# Mutations in a minibinder against a thioredoxin family protein

The target was a thioredoxin family protein from Bacteroidota, possibly a single domain of it.

Target sequence: MTFQTYIQQFEQILNEPNPTAPYDNADYLNYTKLNWSRMNRWLKKGEILPHVKEKIQSIQEAQQWIVITEPWCGDASHIVPFIHMMAELNPLIHIDFELRDAEPNRIQDYLTNGGKAIPKLIIKNANGDRMSPIASAMAQDLAVWGPRPAECQVLYQDMHSNQAPFEEVKIKLQNWYNEHRGVEIQEEIAGLL

Starting minibinder sequence: QNKKGLTREELYRALEAFYLAMRAAGLLFSDIAQDAWEALVEELGMTESEAEELMLEVMRENQ

Predicted structure:
């Protein structure tokens, strides 16, 4: 789906009077509401680093970017807006968004330590401006990135090893993203290009 | 620390009153969330993390 379609589905979830799973769980829905605010803030206030902008604008061959995400994912609320803004810098980048738990279930081919960790960015080579389903299936992976910047992943692993409560883990990761302002997200992805 | 010197309790009550008033006016959450966020962070000078915790608390108490 396009980013605009992803945003429309996100907004429909927030405003549905009778939400379906997983959004019938109050905590899922409340975190998804918070993620809407986070993502829109980054879309409005987020800045793309000049050297990252130059790197992306220098790409001369078409690429397909596939983002696997879900509205309920807290990490995705900070990461997806930067991936979108980066892809918008070069018309040779053809970006698509997929829900983890919807067909084609692509996350099964991109597990992190056996888990369905998201967000996930898959960068593929492309032939021309648009890829057919057959051409997309034959395309080679140039890079895979996610679910988190390396420093943020170390923070997550340290808290998990210390058996930190789930709420404490969420707060610490959100503080990290808010303080770091997308710098490591951009530098790590650009380093793969 | 916020620009107005408000306590967390005062901020909670103000945000709760705002949230309930907007909901009573029939506004969609997607319409009001950005205005609430901008008020807490940009006008009142809360950190993003403090504003997130406060918004989550208000939502949990007013489902």
């Amino acid at each position: 789906m396009t980013f605009q379609t992803y945003i429309q589905q996100f907004e429909q979830i927030l405003n549905e009077p009778n939400p379906t799973a997983p959004y019938d769980n109050a905590d899922y829905l409340n975190y998804t509401k918070l993620n809407w605010s986070r993502m829109n803030r980054w879309l409005k206030k987020g800045e793309i680093l000049p050297h990252v902008k130059e790197k992306i604008q220098s790409i001369q061959e078409a690429q397909q970017w596939i983002v696997i995400t879900e509205p309920w994912c807290g990490d995705a609320s900070h990461i997806v807006p930067f991936i979108h803004m980066m892809a918008e810098l070069n018309p040779l980048i053809h970006i698509d968004f997929e829900l983890r738990d919807a067909e084609p279930n692509r996350i099964q081919d991109y597990l992190t330590n056996g888990g369905k960790a998201i967000p996930k960015l898959i960068i593929k080579n492309a032939n021309g401006d648009r890829m057919s389903p057959i051409a997309s299936a034959m395309a080679q992976d140039l890079a895979v990135w996610g679910p988190r910047p390396a420093e943020c992943q170390v923070l997550y692993q340290d808290m998990h090893s210390n058996q930190a409560p789930f709420e404490e883990v969420k707060i610490k990761l959100q503080n990290w993203y808010n303080e770091h302002r997308g710098v490591e997200i951009q530098e790590e992805i650009a380093g793969l290009l | 620390q916020n620009k107005k010197g408000l306590t967390r309790e005062e901020l909670y009550r103000a945000l709760e009153a705002f949230y309930l008033a907007m909901r009573a006016a029939g506004l969609l959450f997607s319409d009001i969330a950005q205005d609430a966020w901008e008020a807490l962070v940009e006008e009142l000078g809360m950190t993003e993390s403090e504003a997130e915790e406060l918004m989550l608390e208000v939502m949990r108490e007013n489902q």

All structures and binding outcomes described here were computed, and none was measured.

## 1. Trp37 to Arg

All told, the Trp37 to Arg variant was predicted to bind the target far more weakly than the starting design. In the binder's second helix, Trp37 had rested against target Ser37 and Arg41. With arginine there, the complex could not be modelled reliably. Losing the broad indole surface and bringing a positive charge near Arg41 may both have contributed. The starting design remained the current lead.

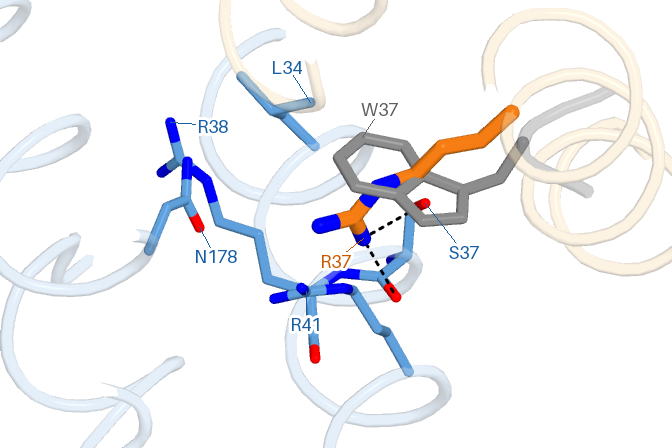
Trp37 to Arg near target Ser37, Arg38 and Arg41, with the old side chain in gray, the new one in orange and target residues in blue. Only one of the repeated predictions is pictured each time, with dashes for its possible hydrogen bonds; only those that persist from model to model count as bonds in the text.

## 2. Gln34 to Ser

For Gln34 to Ser, the predicted effect on binding was neutral. Gln34, in the second helix, had only grazed target Ser37, Asn40, Arg41 and Lys44, and serine made similarly faint contact with Trp36, Ser37 and Asn40. Elsewhere, binder Phe29 reached target Leu14, and binder Asp31 no longer lay close to the like-charged target Glu11. Position 34 apparently contributed little in this design, and the mutation was not kept.

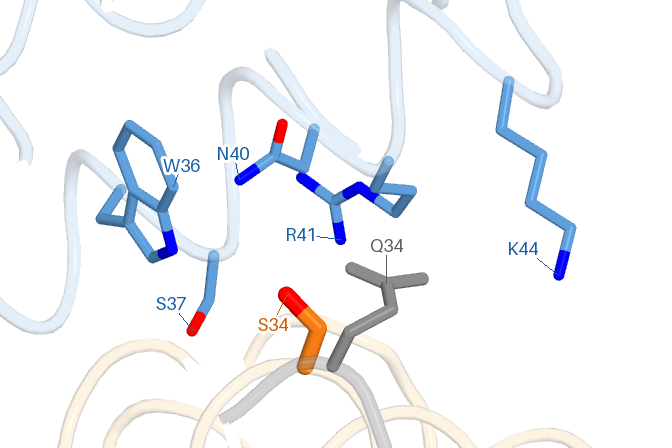
Gln34 to Ser, shown with target Trp36, Ser37, Asn40, Arg41 and Lys44.

## 3. Glu48 to Asp

With Glu48 to Asp, the modelled association with the target seemed to hold. Glu48, in the third helix, had formed salt bridges with target Arg41 and Arg181 and lain against Arg41 and Asn178. The shorter aspartate gave up the packing with Arg41 but preserved the salt bridges and the Asn178 contact, suggesting that either acid could serve these arginines. Binder Asp31 again ceased to crowd target Glu11. The current lead was unchanged.

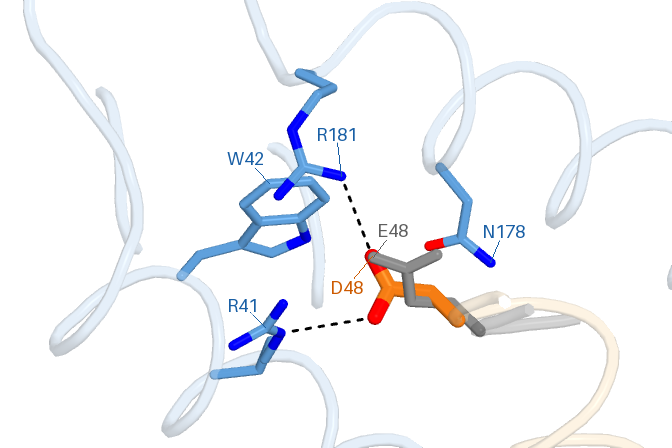
Glu48 to Asp, shown with target Arg41, Asn178 and Arg181.

## 4. Glu42 to Phe

Overall, the Glu42 to Phe variant was predicted to bind more weakly than the current lead. Glu42, in the second helix, had formed a salt bridge with target Lys45. The variant yielded no dependable binding geometry, so its contacts could not be assigned. An uncharged ring cannot form that ion pair, which plausibly accounted for the decline. Glutamate was retained.

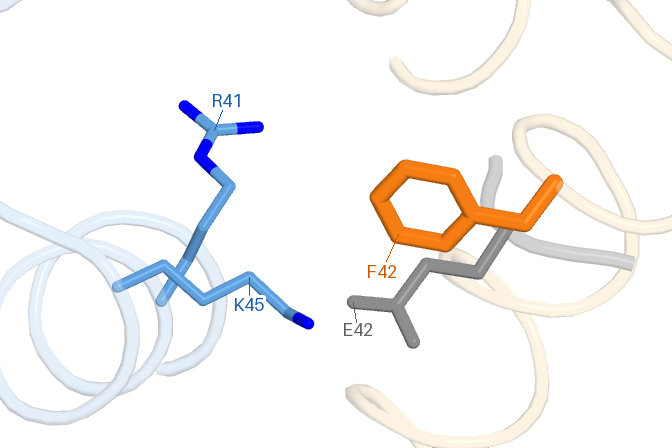
Glu42 to Phe, shown with target Arg41 and Lys45.

## 5. Ser30 to Gln

Turning to Ser30 to Gln, the computed verdict on binding was unfavorable. Ser30, early in the second helix, had hydrogen-bonded to target Glu11 and Asn15, nestled against Glu11 and Trp36, and made a backbone hydrogen bond to Trp36. The placement of the glutamine variant was uncertain. A small hydroxyl side chain suits such close quarters, and the longer amide may not have fitted. The mutation was discarded.

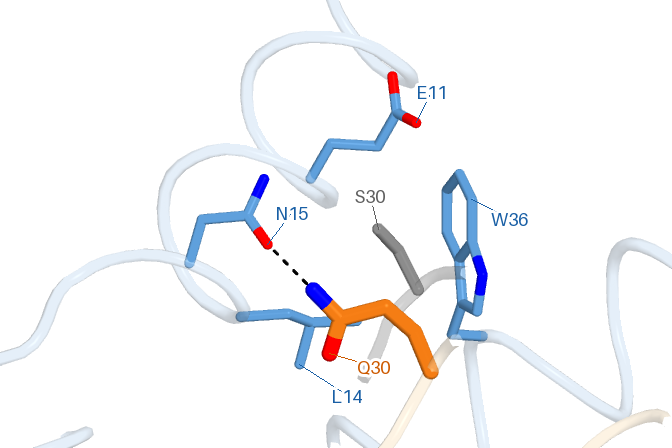
Ser30 to Gln, shown with target Glu11, Leu14, Asn15 and Trp36.

## 6. Glu52 to Val

With Glu52 to Val, the predicted association deteriorated sharply. From the third helix, Glu52 had lain against target Leu34 and Arg38, with a salt bridge to Arg38 and a hydrogen bond to Asn178. No trustworthy arrangement of the complex emerged for the variant. Valine is short and nonpolar, so it presumably could replace neither the reach nor the polar bonds of glutamate. The current lead stood.

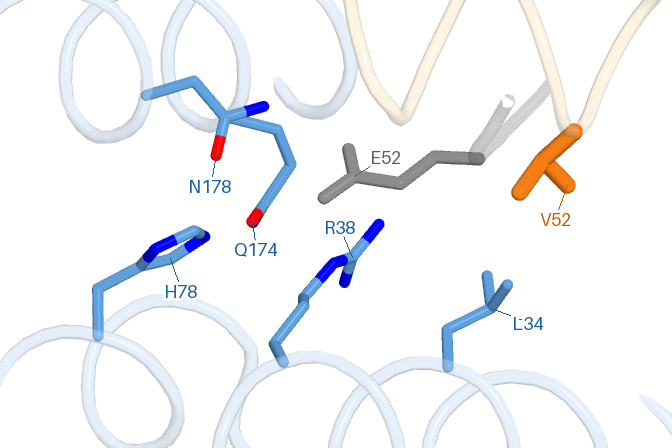
Glu52 to Val, shown with target Leu34, Arg38, Gln174 and Asn178.

## 7. Ala33 to Ile

On balance, the Ala33 to Ile variant was predicted to bind more strongly. Ala33, in the second helix, had only brushed target Trp36 and Ser37, whereas isoleucine packed against target Lys33. Binder Ser30 also gained a backbone hydrogen bond to target Asn15, and binder Met55 met target Leu34. Lysine offers a hydrocarbon stem beneath its charged tip, and the larger side chain probably filled space beside it that alanine had left empty. This design became the current lead.

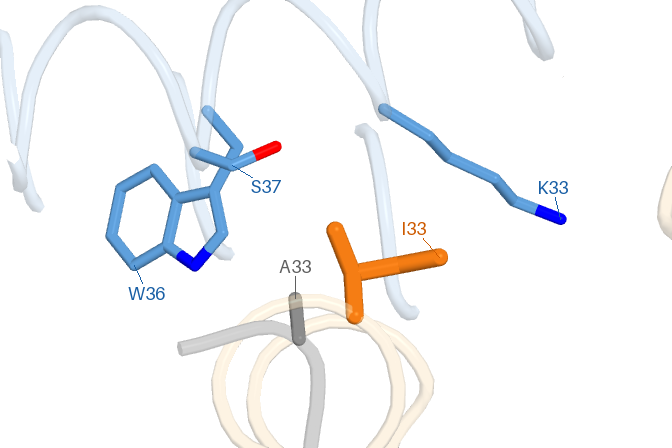
Ala33 to Ile, shown with target Lys33, Trp36 and Ser37.

## 8. Leu28 to His

For Leu28 to His, the predicted effect on binding was unfavorable. Leu28, in the loop before the second helix, had leaned on target Asn15, and histidine did the same. The contacts therefore did not explain the decline. Leucine was retained.

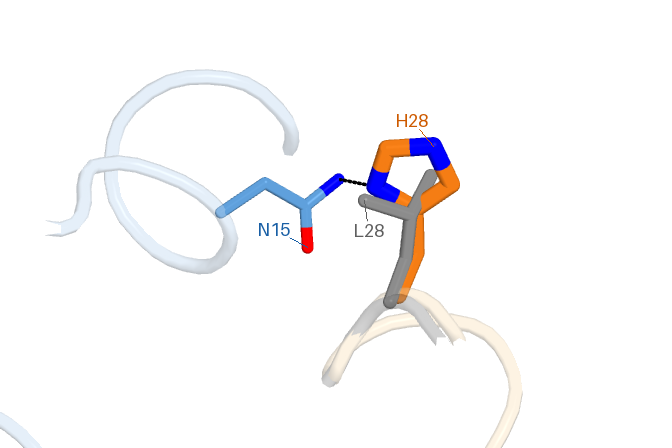
Leu28 to His, shown with target Asn15.

## 9. Ser49 to Asp

With Ser49 to Asp, the computed association appeared to hold. Ser49, in the third helix, had hydrogen-bonded to target Asn175 and Asn178. Aspartate kept the bond to Asn178 but simply rested against Asn175, while binder Ile33 picked up contact with target Trp36. Either small polar residue seemed acceptable beside these amides, and the mutation was not carried forward.

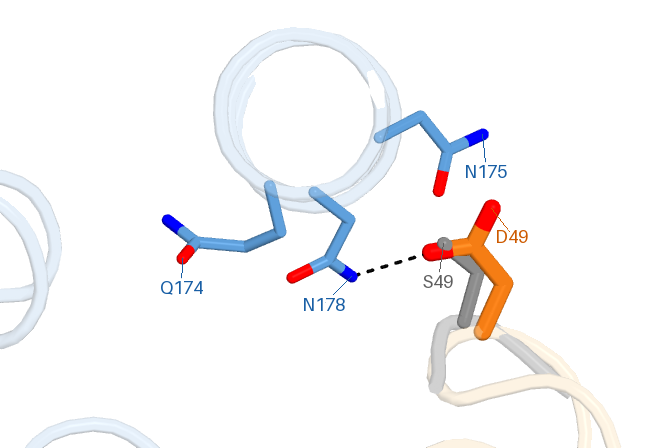
Ser49 to Asp, shown with target Gln174, Asn175 and Asn178.

## 10. Glu42 to Gln

All told, the Glu42 to Gln variant was expected to bind more weakly than the current lead. The salt bridge to target Lys45 became a hydrogen bond. Glutamine has nearly the size and shape of glutamate, so this result, together with that for phenylalanine, pointed to the negative charge as the useful feature. Glu42 stayed in place.

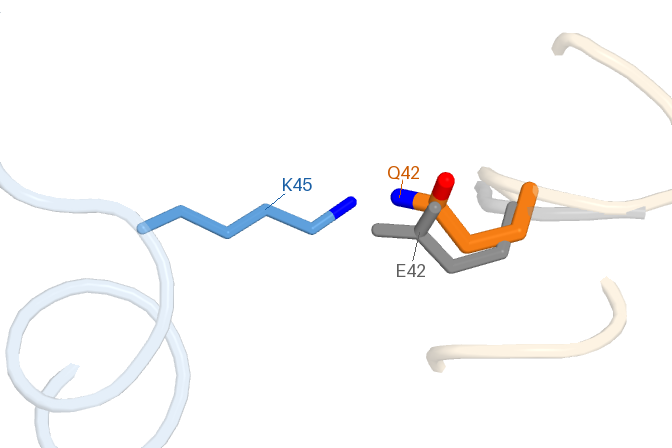
Glu42 to Gln, shown with target Lys45.

## 11. Phe29 to Met

Looking at Phe29 to Met, the computed verdict on binding was strongly favorable. At the start of the second helix, both residues lay against target Lys33 and made a backbone hydrogen bond to Asn15. The differences arose nearby: binder Tyr19, in the first helix, gained a hydrogen bond to target Lys33, and binder Ile33 settled against target Trp36. Flexible methionine may have let its neighbors seat better than the rigid ring had, although its own contacts did not account for so large a gain. This design, carrying Met29 and Ile33, became the current lead.

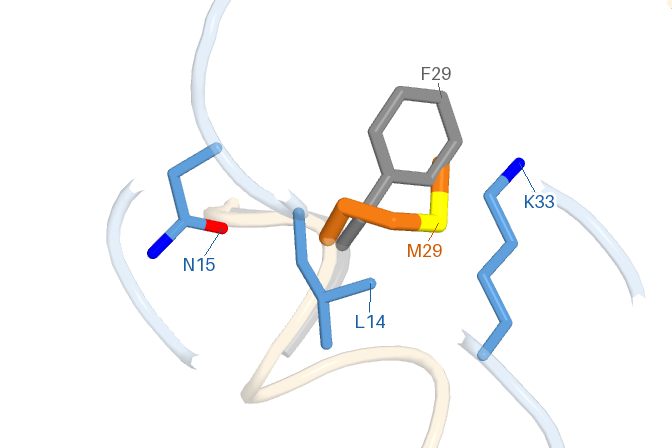
Phe29 to Met, shown with target Leu14, Asn15 and Lys33.

## 12. Glu52 to Asn

With Glu52 to Asn, the modelled association worsened greatly. In the current lead, Glu52 had packed and paired with target Arg38 and hydrogen-bonded to Asn178. The variant could not be positioned on the target with confidence. Asparagine can form hydrogen bonds but, like valine, is shorter and uncharged, so polarity alone appeared insufficient. The mutation was rejected.

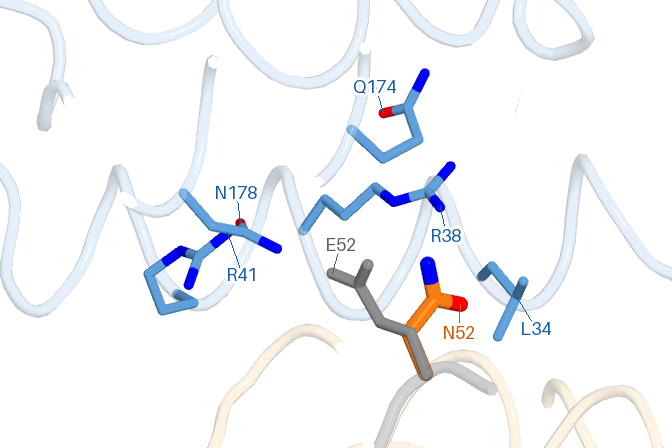
Glu52 to Asn, with the variant laid onto the earlier design's pose, near target Leu34, Arg38, Arg41, Gln174 and Asn178.

## 13. Met59 to Phe

Overall, the Met59 to Phe variant was predicted to bind more strongly. Met59, late in the third helix, had contacted target Asn30, Lys33 and Leu34, of which phenylalanine kept Asn30 and Lys33. Binder Met29 and Ile33 now reached target Leu14, and binder Gln34 met target Trp36. In exchange, binder Glu48 lost its packing with target Asn178, binder Met55 left target Leu34, and binder Arg60 lost its salt bridge to target Asp27.

The ring may have shifted the binder toward closer nonpolar packing along its second helix, outweighing those losses. Phe59 joined Met29 and Ile33 in the current lead.

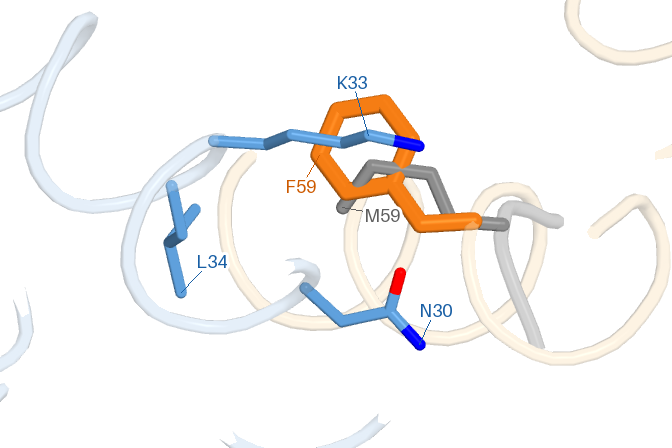
Met59 to Phe, shown with target Asn30, Lys33 and Leu34.

## 14. Glu52 to Tyr

For Glu52 to Tyr, the predicted effect on binding was strongly unfavorable. Glu52 had by then formed salt bridges with target Arg38 and Arg41, a hydrogen bond to Asn178, and close contacts with Leu34, Arg38 and Gln174. In the variant the binder shifted, tyrosine lay against target Lys172 and Asn175 instead, and binder Leu56 lost contact with target Asn30 and Tyr31.

Nonpolar, polar and aromatic replacements had all fared far worse than glutamate. Each removed the negative charge, the likeliest common cause, although fit may also have mattered. The current lead was kept.

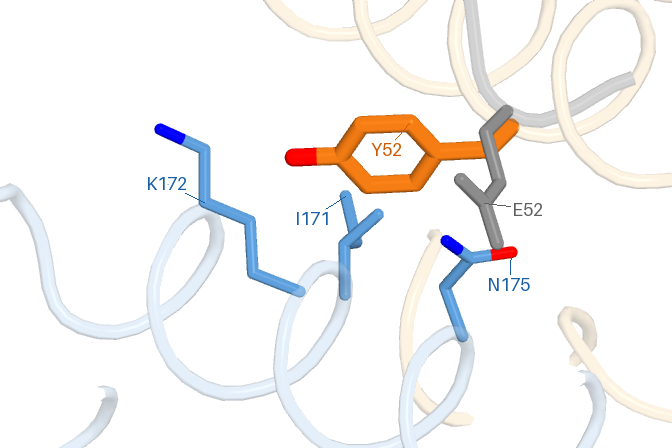
Glu52 to Tyr, with the old binder laid onto the new pose, near target Ile171, Lys172 and Asn175.

## 15. Leu56 to Phe

With Leu56 to Phe, the predicted association was essentially unchanged. Both side chains, in the third helix, covered target Asn30, Tyr31 and Leu34. Binder Ser49 gained a backbone hydrogen bond to target Gln174, and binder Gln63 touched target Ala26. However, binder Glu52 no longer packed against target Arg38, and binder Arg60 lost a hydrogen bond to target Tyr31. These changes apparently offset one another, and leucine was retained.

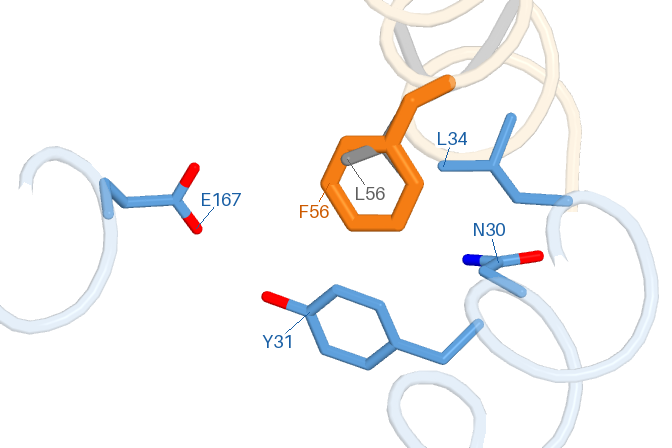
Leu56 to Phe, shown with target Asn30, Tyr31, Leu34 and Glu167.

## Final design and the target's preferences

The best design was that of section 13, combining Phe29 to Met, Ala33 to Ile and Met59 to Phe. It was predicted to bind far better than the starting design, with a confidently modelled interface.

Final sequence: QNKKGLTREELYRALEAFYLAMRAAGLLMSDIIQDAWEALVEELGMTESEAEELMLEVFRENQ

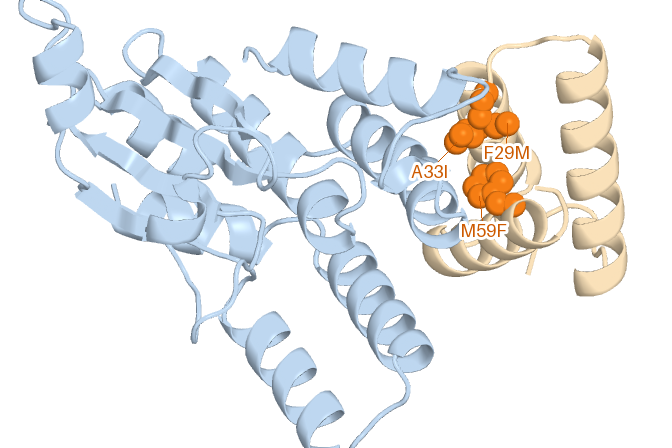
The final complex, with the target in pale blue, the binder in pale orange and side chains that differ from the start as orange spheres.

The predictions favored acidic binder residues opposite the target's basic side chains: glutamate at 52 for Arg38 and Arg41, glutamate at 42 for Lys45, and either acid at 48 for Arg41 and Arg181. They also favored nonpolar packing around target Leu14, Lys33 and Trp36, supplied by binder Met29 and Ile33, with Phe59 adjoining target Asn30 and Lys33. Binder Trp37 against target Arg41, the small Ser30 beside target Asn15 and Trp36, and binder Leu28 were each preferred to the one alternative tried.

The binder had more latitude at position 49 (serine or aspartate), position 56 (leucine or phenylalanine) and, in the starting design, position 34 (glutamine or serine). The predictions argued most strongly against removing the acid at 52 or placing arginine at 37, and also against neutralizing position 42, lengthening position 30 to glutamine or introducing histidine at 28.